# Editing a minibinder against an HMA domain-containing protein

## The starting design

The starting design is a 65-residue helical minibinder that rests its second and third helices against an HMA domain-containing protein from Gammaproteobacteria. All structures and binding effects here come from evaluating modelled interfaces, and none is measured.

Target sequence: MNALNALPPVRRGALGFLLLFSAGLAPASADASIRFVQQEIRGMDCAPCAYGMQKSLLKLSGVQNVQVSLNDAMGTLILAPGNDVTFEQIRDVVRDGGFKPMAATARIAGTLKRDRDLWTLTTQDGRQYRLDVGTSASDRLQALSGARQVLATVQVPADAEPVGHLRVEDVSELTE

Starting binder: PTATERAFERVLEEMRRRHPGADARVERAAREYFEEMRDMPEDDDDLELFVQFMRNLYEEELRRQ

Structure prediction before any mutation:
């Protein structure tokens, strides 16, 4: 005998809006993230420096494991699926340590999309990367045509920030 | 000895077993690195990271030979 008789269908529609909103935010894109990074680091010349860098990189939310090599001047990161880590965040940690982030190699999962000759990769946070494709990777990308979840092995250029272009070394269908 | 000192000595025992023919200079270098970093671990999680780091540093030094 209260307001239930007057408005229930409309109010249930509003609650359905909240449920649809939640469901719309939970697609399989949770797996579309950076998975692996090898970041070259310039200026890291001492064991305490490398250890401190390892500690700092491990503090990034979504990083599962870090190994920093003094001799190779390299930080290797393994990342949990569904992380929100960006290349810029990794570079910021390196710069905050007093060092210079150089080029990186990475494995990155995302949704592949094609517009004519332009390939893009979209991660779960909505970031889009344009893929610079050499002849050797072009055939593999065409075999994966359409919007698919892929795992790409990429070169990340040192000088571009924000990172918008990735050079594709290899690509395959993402299988979990 | 501190927890960090005990953890480092266990790394050295492990490395001697894994690399019994290693040049004495490798362990000497590892001890010099340890002295630079002995106060850097802050808790037990950090100590695990420190152990992993010292292990890798030893093996890197071994490869410099």
């Amino acid at each position: 005998m209260n307001a239930l008789n007057a408005l229930p269908p409309v109010r249930r529609g509003a609650l359905g809006f909240l449920l649809l909103f939640s469901a719309g935010l939970a697609p399989a894109s949770a797996d579309a993230s950076i998975r692996f990074v090898q970041q070259e680091i310039r200026g890291m010349d001492c064991a305490p420096c490398a250890y401190g860098m390892q500690k700092s990189l491990l503090k990034l939310s979504g990083v599962q494991n870090v190994q920093v090599s003094l001799n190779d001047a390299m930080g290797t990161l393994i990342l949990a699926p569904g992380n929100d880590v960006t290349f810029e965040q990794i570079r910021d940690v390196v710069r905050d340590g007093g060092f210079k982030p150089m080029a990186a190699t990475a494995r990155i999962a995302g949704t592949l999309k094609r517009d004519r000759d332009l390939w893009t990769l979209t991660t779960q946070d909505g970031r889009q990367y344009r893929l610079d494709v050499g002849t050797s990777a072009s055939d593999r990308l065409q075999a994966l045509s359409g919007a698919r979840q892929v795992l790409a092995t990429v070169q990340v250029p040192a000088d571009a920030e924000p990172v918008g272009h990735l050079r594709v070394e290899d690509v395959s269908e993402l299988t979990e | 000895p501190t927890a960090t000192e005990r953890a480092f000595e266990r790394v050295l025992e492990e490395m001697r077993r894994r690399h019994p023919g290693a040049d004495a200079r490798v362990e000497r270098a590892a001890r010099e690195y340890f002295e630079e970093m002995r106060d850097m671990p802050e808790d037990d999680d950090d100590l695990e990271l420190f152990v992993q780091f010292m292990r890798n540093l030893y093996e890197e030094e071994l490869r410099r030979q």

Binder helix 2 lays Y33, E36, M37 and M40 over a helical patch of the target formed by A47, P48 and Y51. From binder helix 3, L49, F50 and F53 also pack against target Y51, while D46 hydrogen-bonds to it and forms a salt bridge with target K55. Farther along, binder Q52, N56 and E60 make polar contacts with a target strand and the loop after it, from V66 to N71.

## L49Y/E60Q

If L49Y/E60Q is introduced, the predicted verdict for binding is impairment. Binder L49, in helix 3, packs against target Y51, Q54, K55 and L58. Tyrosine keeps only L58 and reaches out to hydrogen-bond with the backbone of target Q64. Binder Q60 retains hydrogen bonds to target S69 and N71 but stops packing on S69. Lost packing probably outweighs the new polar contacts, which include a salt bridge from binder E42 to target K55. The starting design remains the current lead.

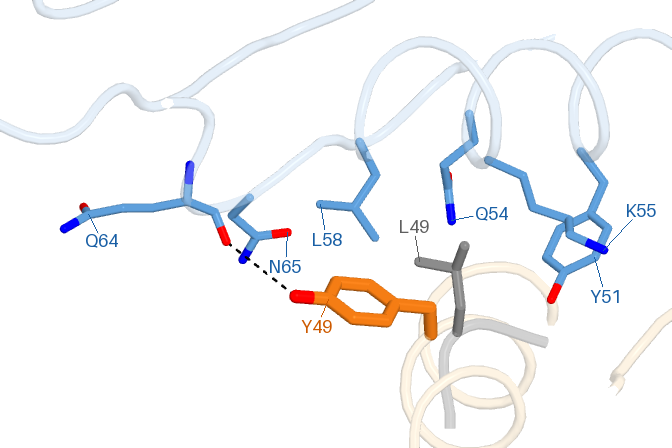
L49Y near target Y51, Q54, K55, L58 and Q64, with the old side chain gray, the new one orange and target residues blue. Dashes in these pictures mark polar contacts in a single prediction; the description keeps to bonds found in a majority of the models.

## L49V/R63E

The model suggests that L49V/R63E leaves affinity higher than before. The shorter valine still packs on target Y51 and Q54, and binder F53 now reaches Q54 too, although the backbone of binder M40 loses its hydrogen bond to target K55. A compact side chain at 49 may let helix 3 settle against the target helix. Binder position 63 has no steady contact in either form, but its charge reversal could also contribute. Both edits enter the current lead.

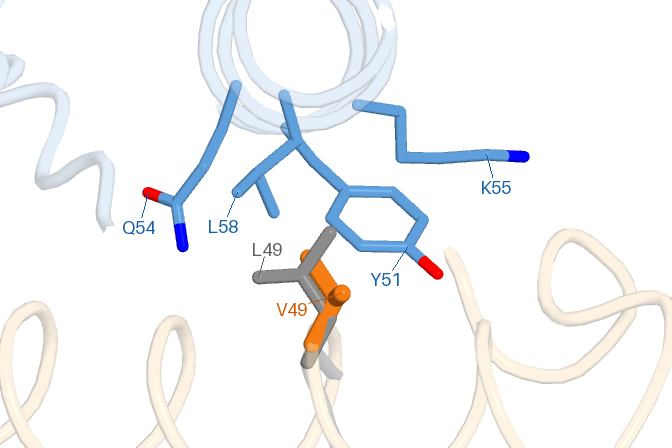
L49V beside target Y51, Q54, K55 and L58.

## E27D/F53N

The predicted consequence of E27D/F53N is greatly weakened binding, and the model cannot place the binder reliably. In the current lead, F53 covers target A47, A50, Y51 and Q54, whereas binder E27 in helix 2 makes no lasting contact. Replacing a broad nonpolar ring with a small amide is the likelier cause, though aspartate also suits helices less well than glutamate. Neither edit is kept.

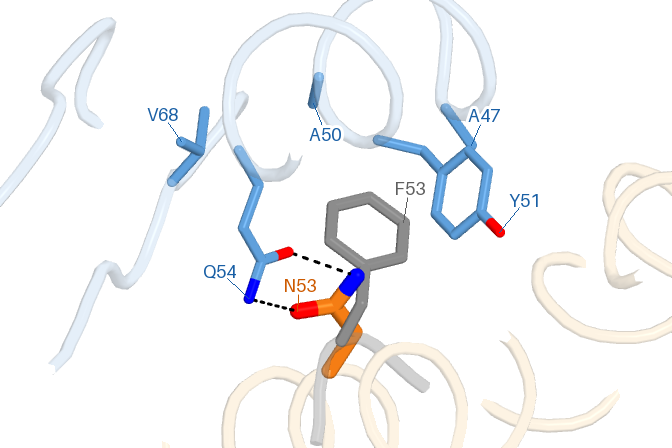
F53N with target A47, A50, Y51, Q54 and V68.

## P41R/E63D

With P41R/E63D in place, predicted binding falls. Binder position 41, in the loop between helices 2 and 3, only grazes target Y51 as proline or arginine, and position 63 stays off the target. Nearby, binder D46 loses its backbone hydrogen bond to Y51, and its salt bridge with target K55 passes to binder D45. Binder V49 also leaves target Q54. This suggests an unfavorable shift around the loop, and the current lead stands.

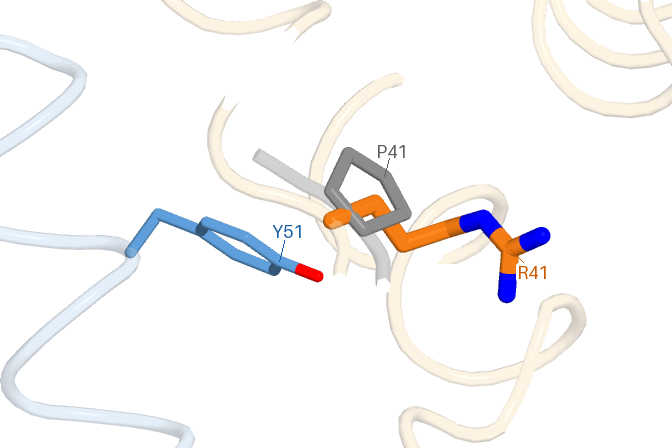
P41R next to target Y51.

## M40L/D46P

Introducing M40L/D46P is expected to impair binding. At the end of binder helix 2, leucine preserves methionine's packing on target P48 and Y51. Proline at 46, however, has neither a charge to pair with target K55 nor a backbone NH to donate to Y51, and it makes no steady contact. Binder D45 picks up the salt bridge, apparently without making up the loss. The pair is dropped.

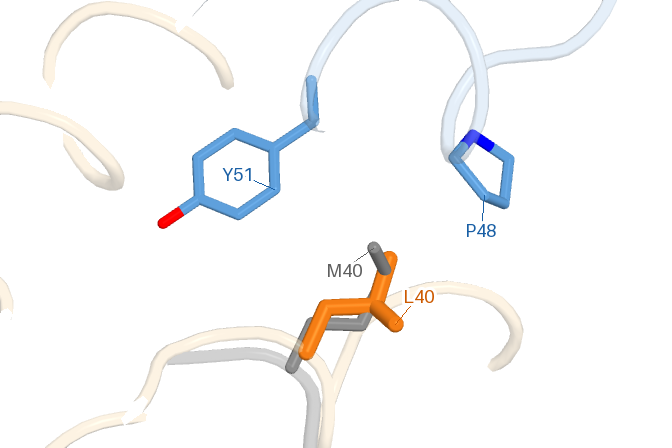
M40L against target P48 and Y51.

## R38K/F50L/E61L

According to the model, R38K/F50L/E61L raises affinity. Leucine at binder position 50 packs on target Y51 as phenylalanine did, so this contact does not need an aromatic ring. Binder positions 38 and 61, in helices 2 and 3, have no steady target contact before or after. The contacts do not explain the gain, and no single edit can be credited. All three are carried forward.

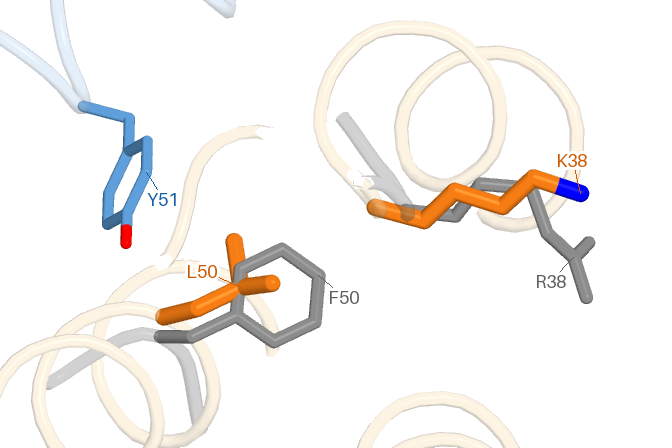
F50L and R38K, shown with target Y51.

## M40F/L50P

For M40F/L50P, the computed consequence is a large loss of binding, with no dependable placement on the target. In the current lead, both binder positions pack on target Y51, and M40 also covers P48. Proline within helix 3 probably disrupts the backbone that presents V49 and F53, while the rigid phenylalanine may add a poor fit of its own. The current lead is unchanged.

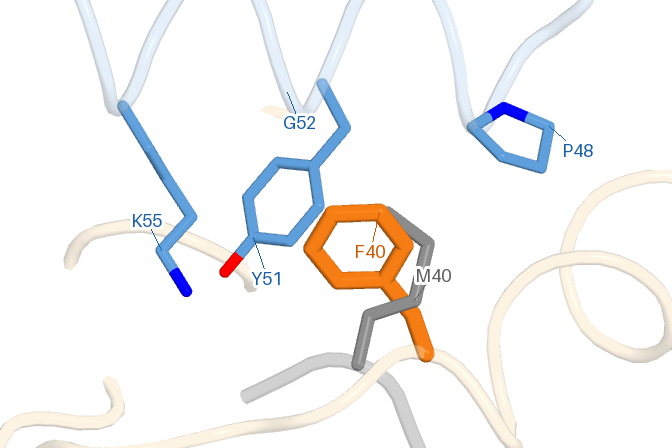
M40F with target P48, Y51, G52 and K55.

## E36K/L50Y

With E36K/L50Y, modelled binding declines. Binder E36 in helix 2 packs on target P48, which lysine hardly reaches. Tyrosine at binder position 50 still packs on target Y51. The weaker P48 contact, the reversed charge or the bulkier ring could each be responsible, and both edits are discarded.

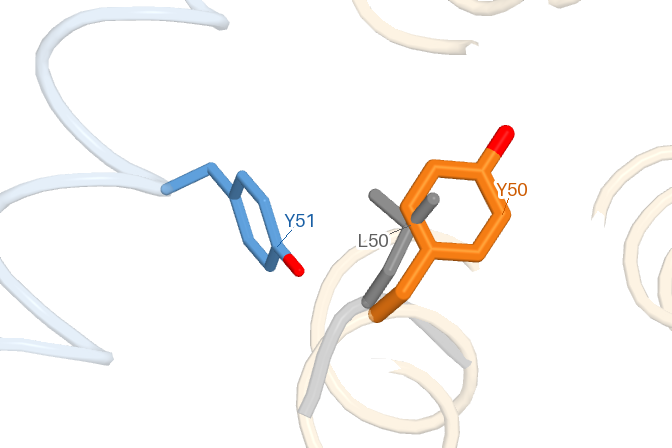
L50Y beside target Y51.

## P41L/R64I

If P41L/R64I is introduced, the predicted result is severe impairment. Near the binder's C-terminus, R64 in the current lead hydrogen-bonds to target N71, which an isoleucine side chain cannot do. Leucine at binder position 41 packs on target Y51 as proline does in this lead, but binder M40 leaves that ring and D46 loses its backbone hydrogen bond to it. Both ends of the interface appear disturbed, and neither edit is retained.

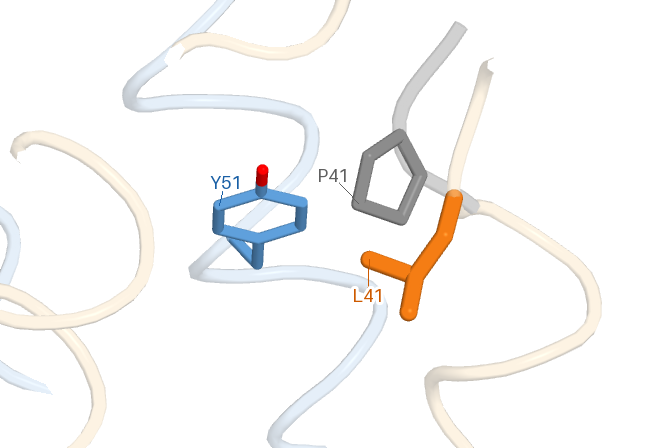
P41L next to target Y51.

## A29S/P41V

The model suggests that A29S/P41V increases affinity. Valine in the binder loop only brushes target Y51, where proline packed against it, and position 29 in binder helix 2 remains off the target. No added contact accounts for the gain. A small branched residue may suit the loop without displacing its neighbors, though its effect cannot be separated from that of A29S. This candidate becomes the current lead.

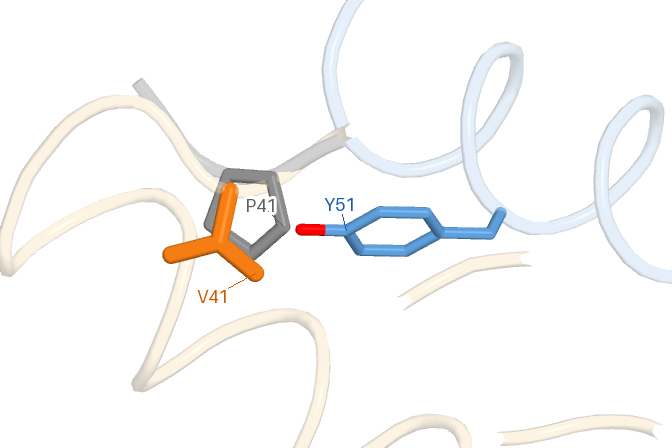
P41V beside target Y51.

## F53Y/L57K

The expected consequence of F53Y/L57K is much weaker binding. Tyrosine at binder position 53 keeps target A50, Y51 and Q54 but loses A47. One turn along, lysine replaces a leucine lying at the edge of target A47 and L70. Binder Q52 and E60 lose hydrogen bonds to the target backbone, and E60 ends up near the like-charged target D72. Added polarity over this largely nonpolar patch may push helix 3 out of position. The edits are not kept.

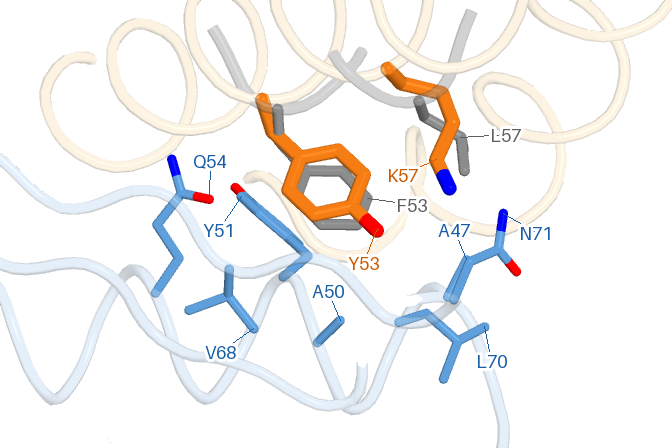
F53Y and L57K with target A47, A50, Y51, Q54, L70 and N71.

## L50Q/F53L/R64Q

With L50Q/F53L/R64Q in place, predicted binding drops sharply and the model settles on no trustworthy arrangement. The edits put a polar group where binder L50 meets target Y51, remove the F53 ring from the target helix, and shorten the binder residue that reaches target N71. Any of these could matter, so the current lead keeps all three residues.

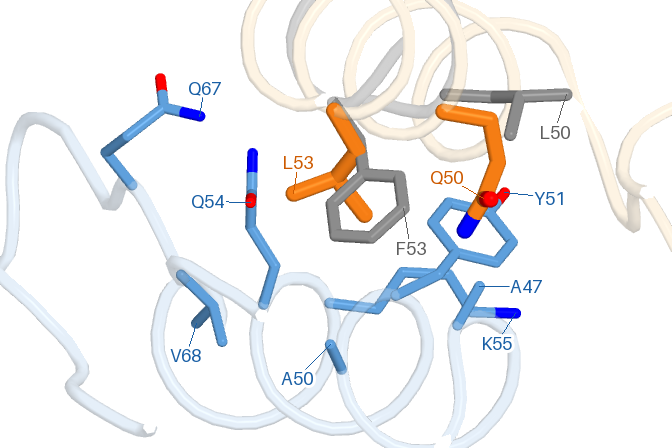
F53L and L50Q, laid onto the earlier design's pose, with target A47, A50, Y51, Q54 and K55.

## V41Y/L50F

Introducing V41Y/L50F is predicted to impair binding heavily. Binder Y41 makes only glancing contact with target Y51, and F50 packs on it as leucine did. Binder D46, however, loses its hold on target Y51 and K55, with D45 taking over the salt bridge. A similar shift accompanied arginine and leucine at 41, which suggests that larger residues there unsettle the start of helix 3. The return to F50 may also contribute. The current lead holds.

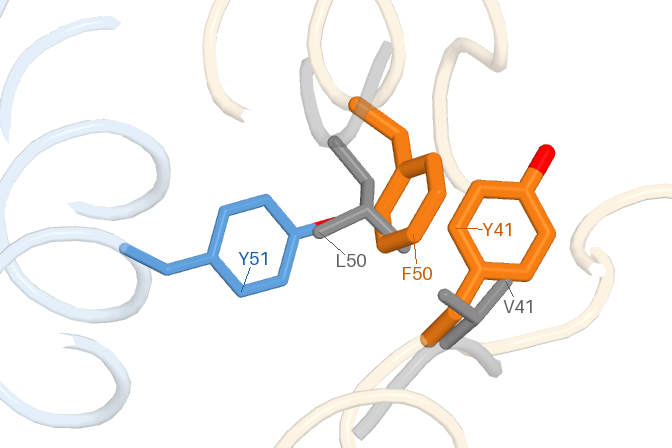
L50F and V41Y around target Y51.

## M40E/E60N

The model puts affinity far lower after M40E/E60N. Glutamate at binder position 40 keeps target Y51 and the backbone bond to K55 but loses P48, a nonpolar surface better suited to methionine. Binder E60 hydrogen-bonds to target S69 and the backbone of L70 and N71, whereas the shorter asparagine makes no steady contact. The bond from binder R64 to N71 also disappears. This end of helix 3 seems to lose its anchor, and both edits are set aside.

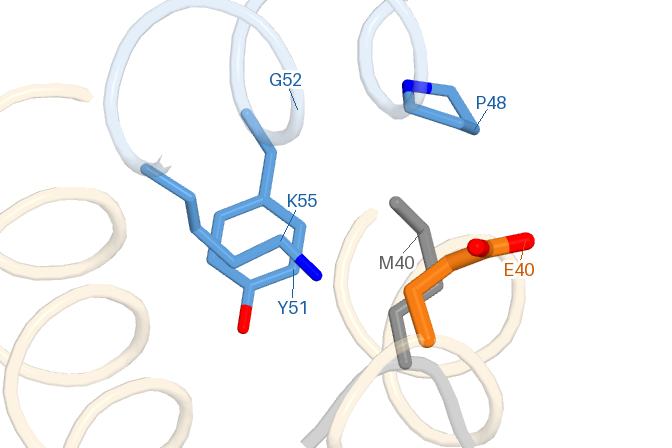
M40E with target P48, Y51, G52 and K55.

## M40F/N56Q

The modelled consequence of M40F/N56Q is a steep decline in binding. Like glutamate, phenylalanine at binder position 40 retains target Y51 and K55 but misses P48. Binder N56 packs on Q67 of the target strand, while the longer glutamine scarcely meets it. These modest contact changes only partly explain so large a predicted loss. The current lead stays.

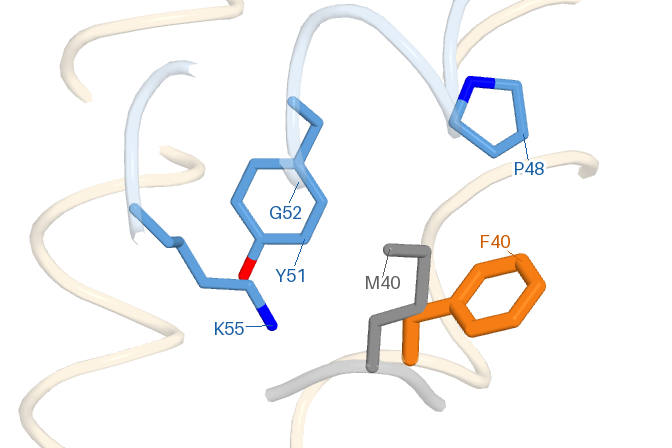
M40F near target P48, Y51, G52 and K55.

## M40Y/Q52Y/E60T

With M40Y/Q52Y/E60T, computed binding falls steeply, and the binder's position is uncertain. In the current lead, Q52 hydrogen-bonds to target N65 and the backbone of V66, which tyrosine is unlikely to reproduce. Threonine is probably too short to replace binder E60 at the target loop, and another rigid ring replaces binder M40 at target P48. None of the edits is adopted.

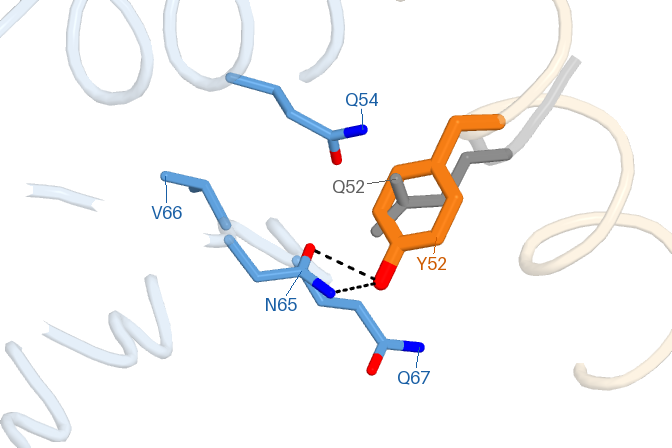
Q52Y with target Q54, N65, V66 and Q67.

## The final design

The best design overall carries A29S/R38K/P41V/L49V/F50L/E61L/R63E. It is predicted to bind far better than the starting design, and its interface is modelled with confidence.

Final binder: PTATERAFERVLEEMRRRHPGADARVERSAREYFEEMKDMVEDDDDLEVLVQFMRNLYEELLERQ

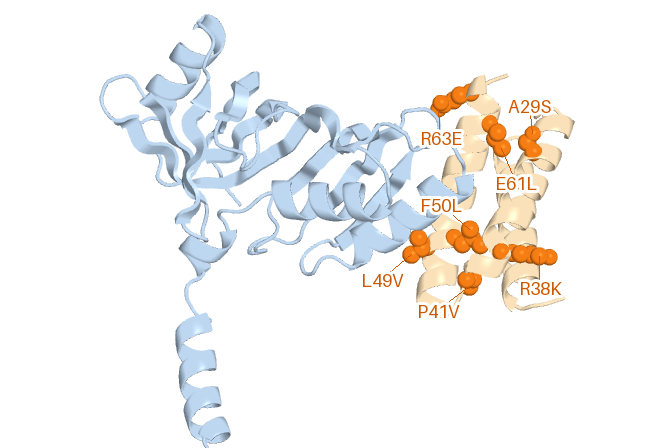
The final complex, with the target pale blue, the binder pale orange and side chains that differ from the start as orange spheres.

## What this target wants from a binder

Every candidate combines edits, so preferences at single positions are inferences. The predictions favor nonpolar cover for target A47, P48, A50 and Y51. On the binder, this means Y33 and M37, a flexible methionine at 40, phenylalanine at 53 and the compact pair V49 and L50, with E36 also resting on P48.

Around that core, they favor binder D46 at target Y51 and K55, and the amides Q52 and N56 along the target strand. Binder E60 and R64 supply long polar side chains that reach the target's S69 to N71 segment. A small residue such as valine appears to suit binder loop position 41.

On the binder, the predictions argue against proline at 46 or 50, large residues at 41, aromatic rings at 40 or 49, added polarity at 53 and 57, and shorter side chains at 60 or 64.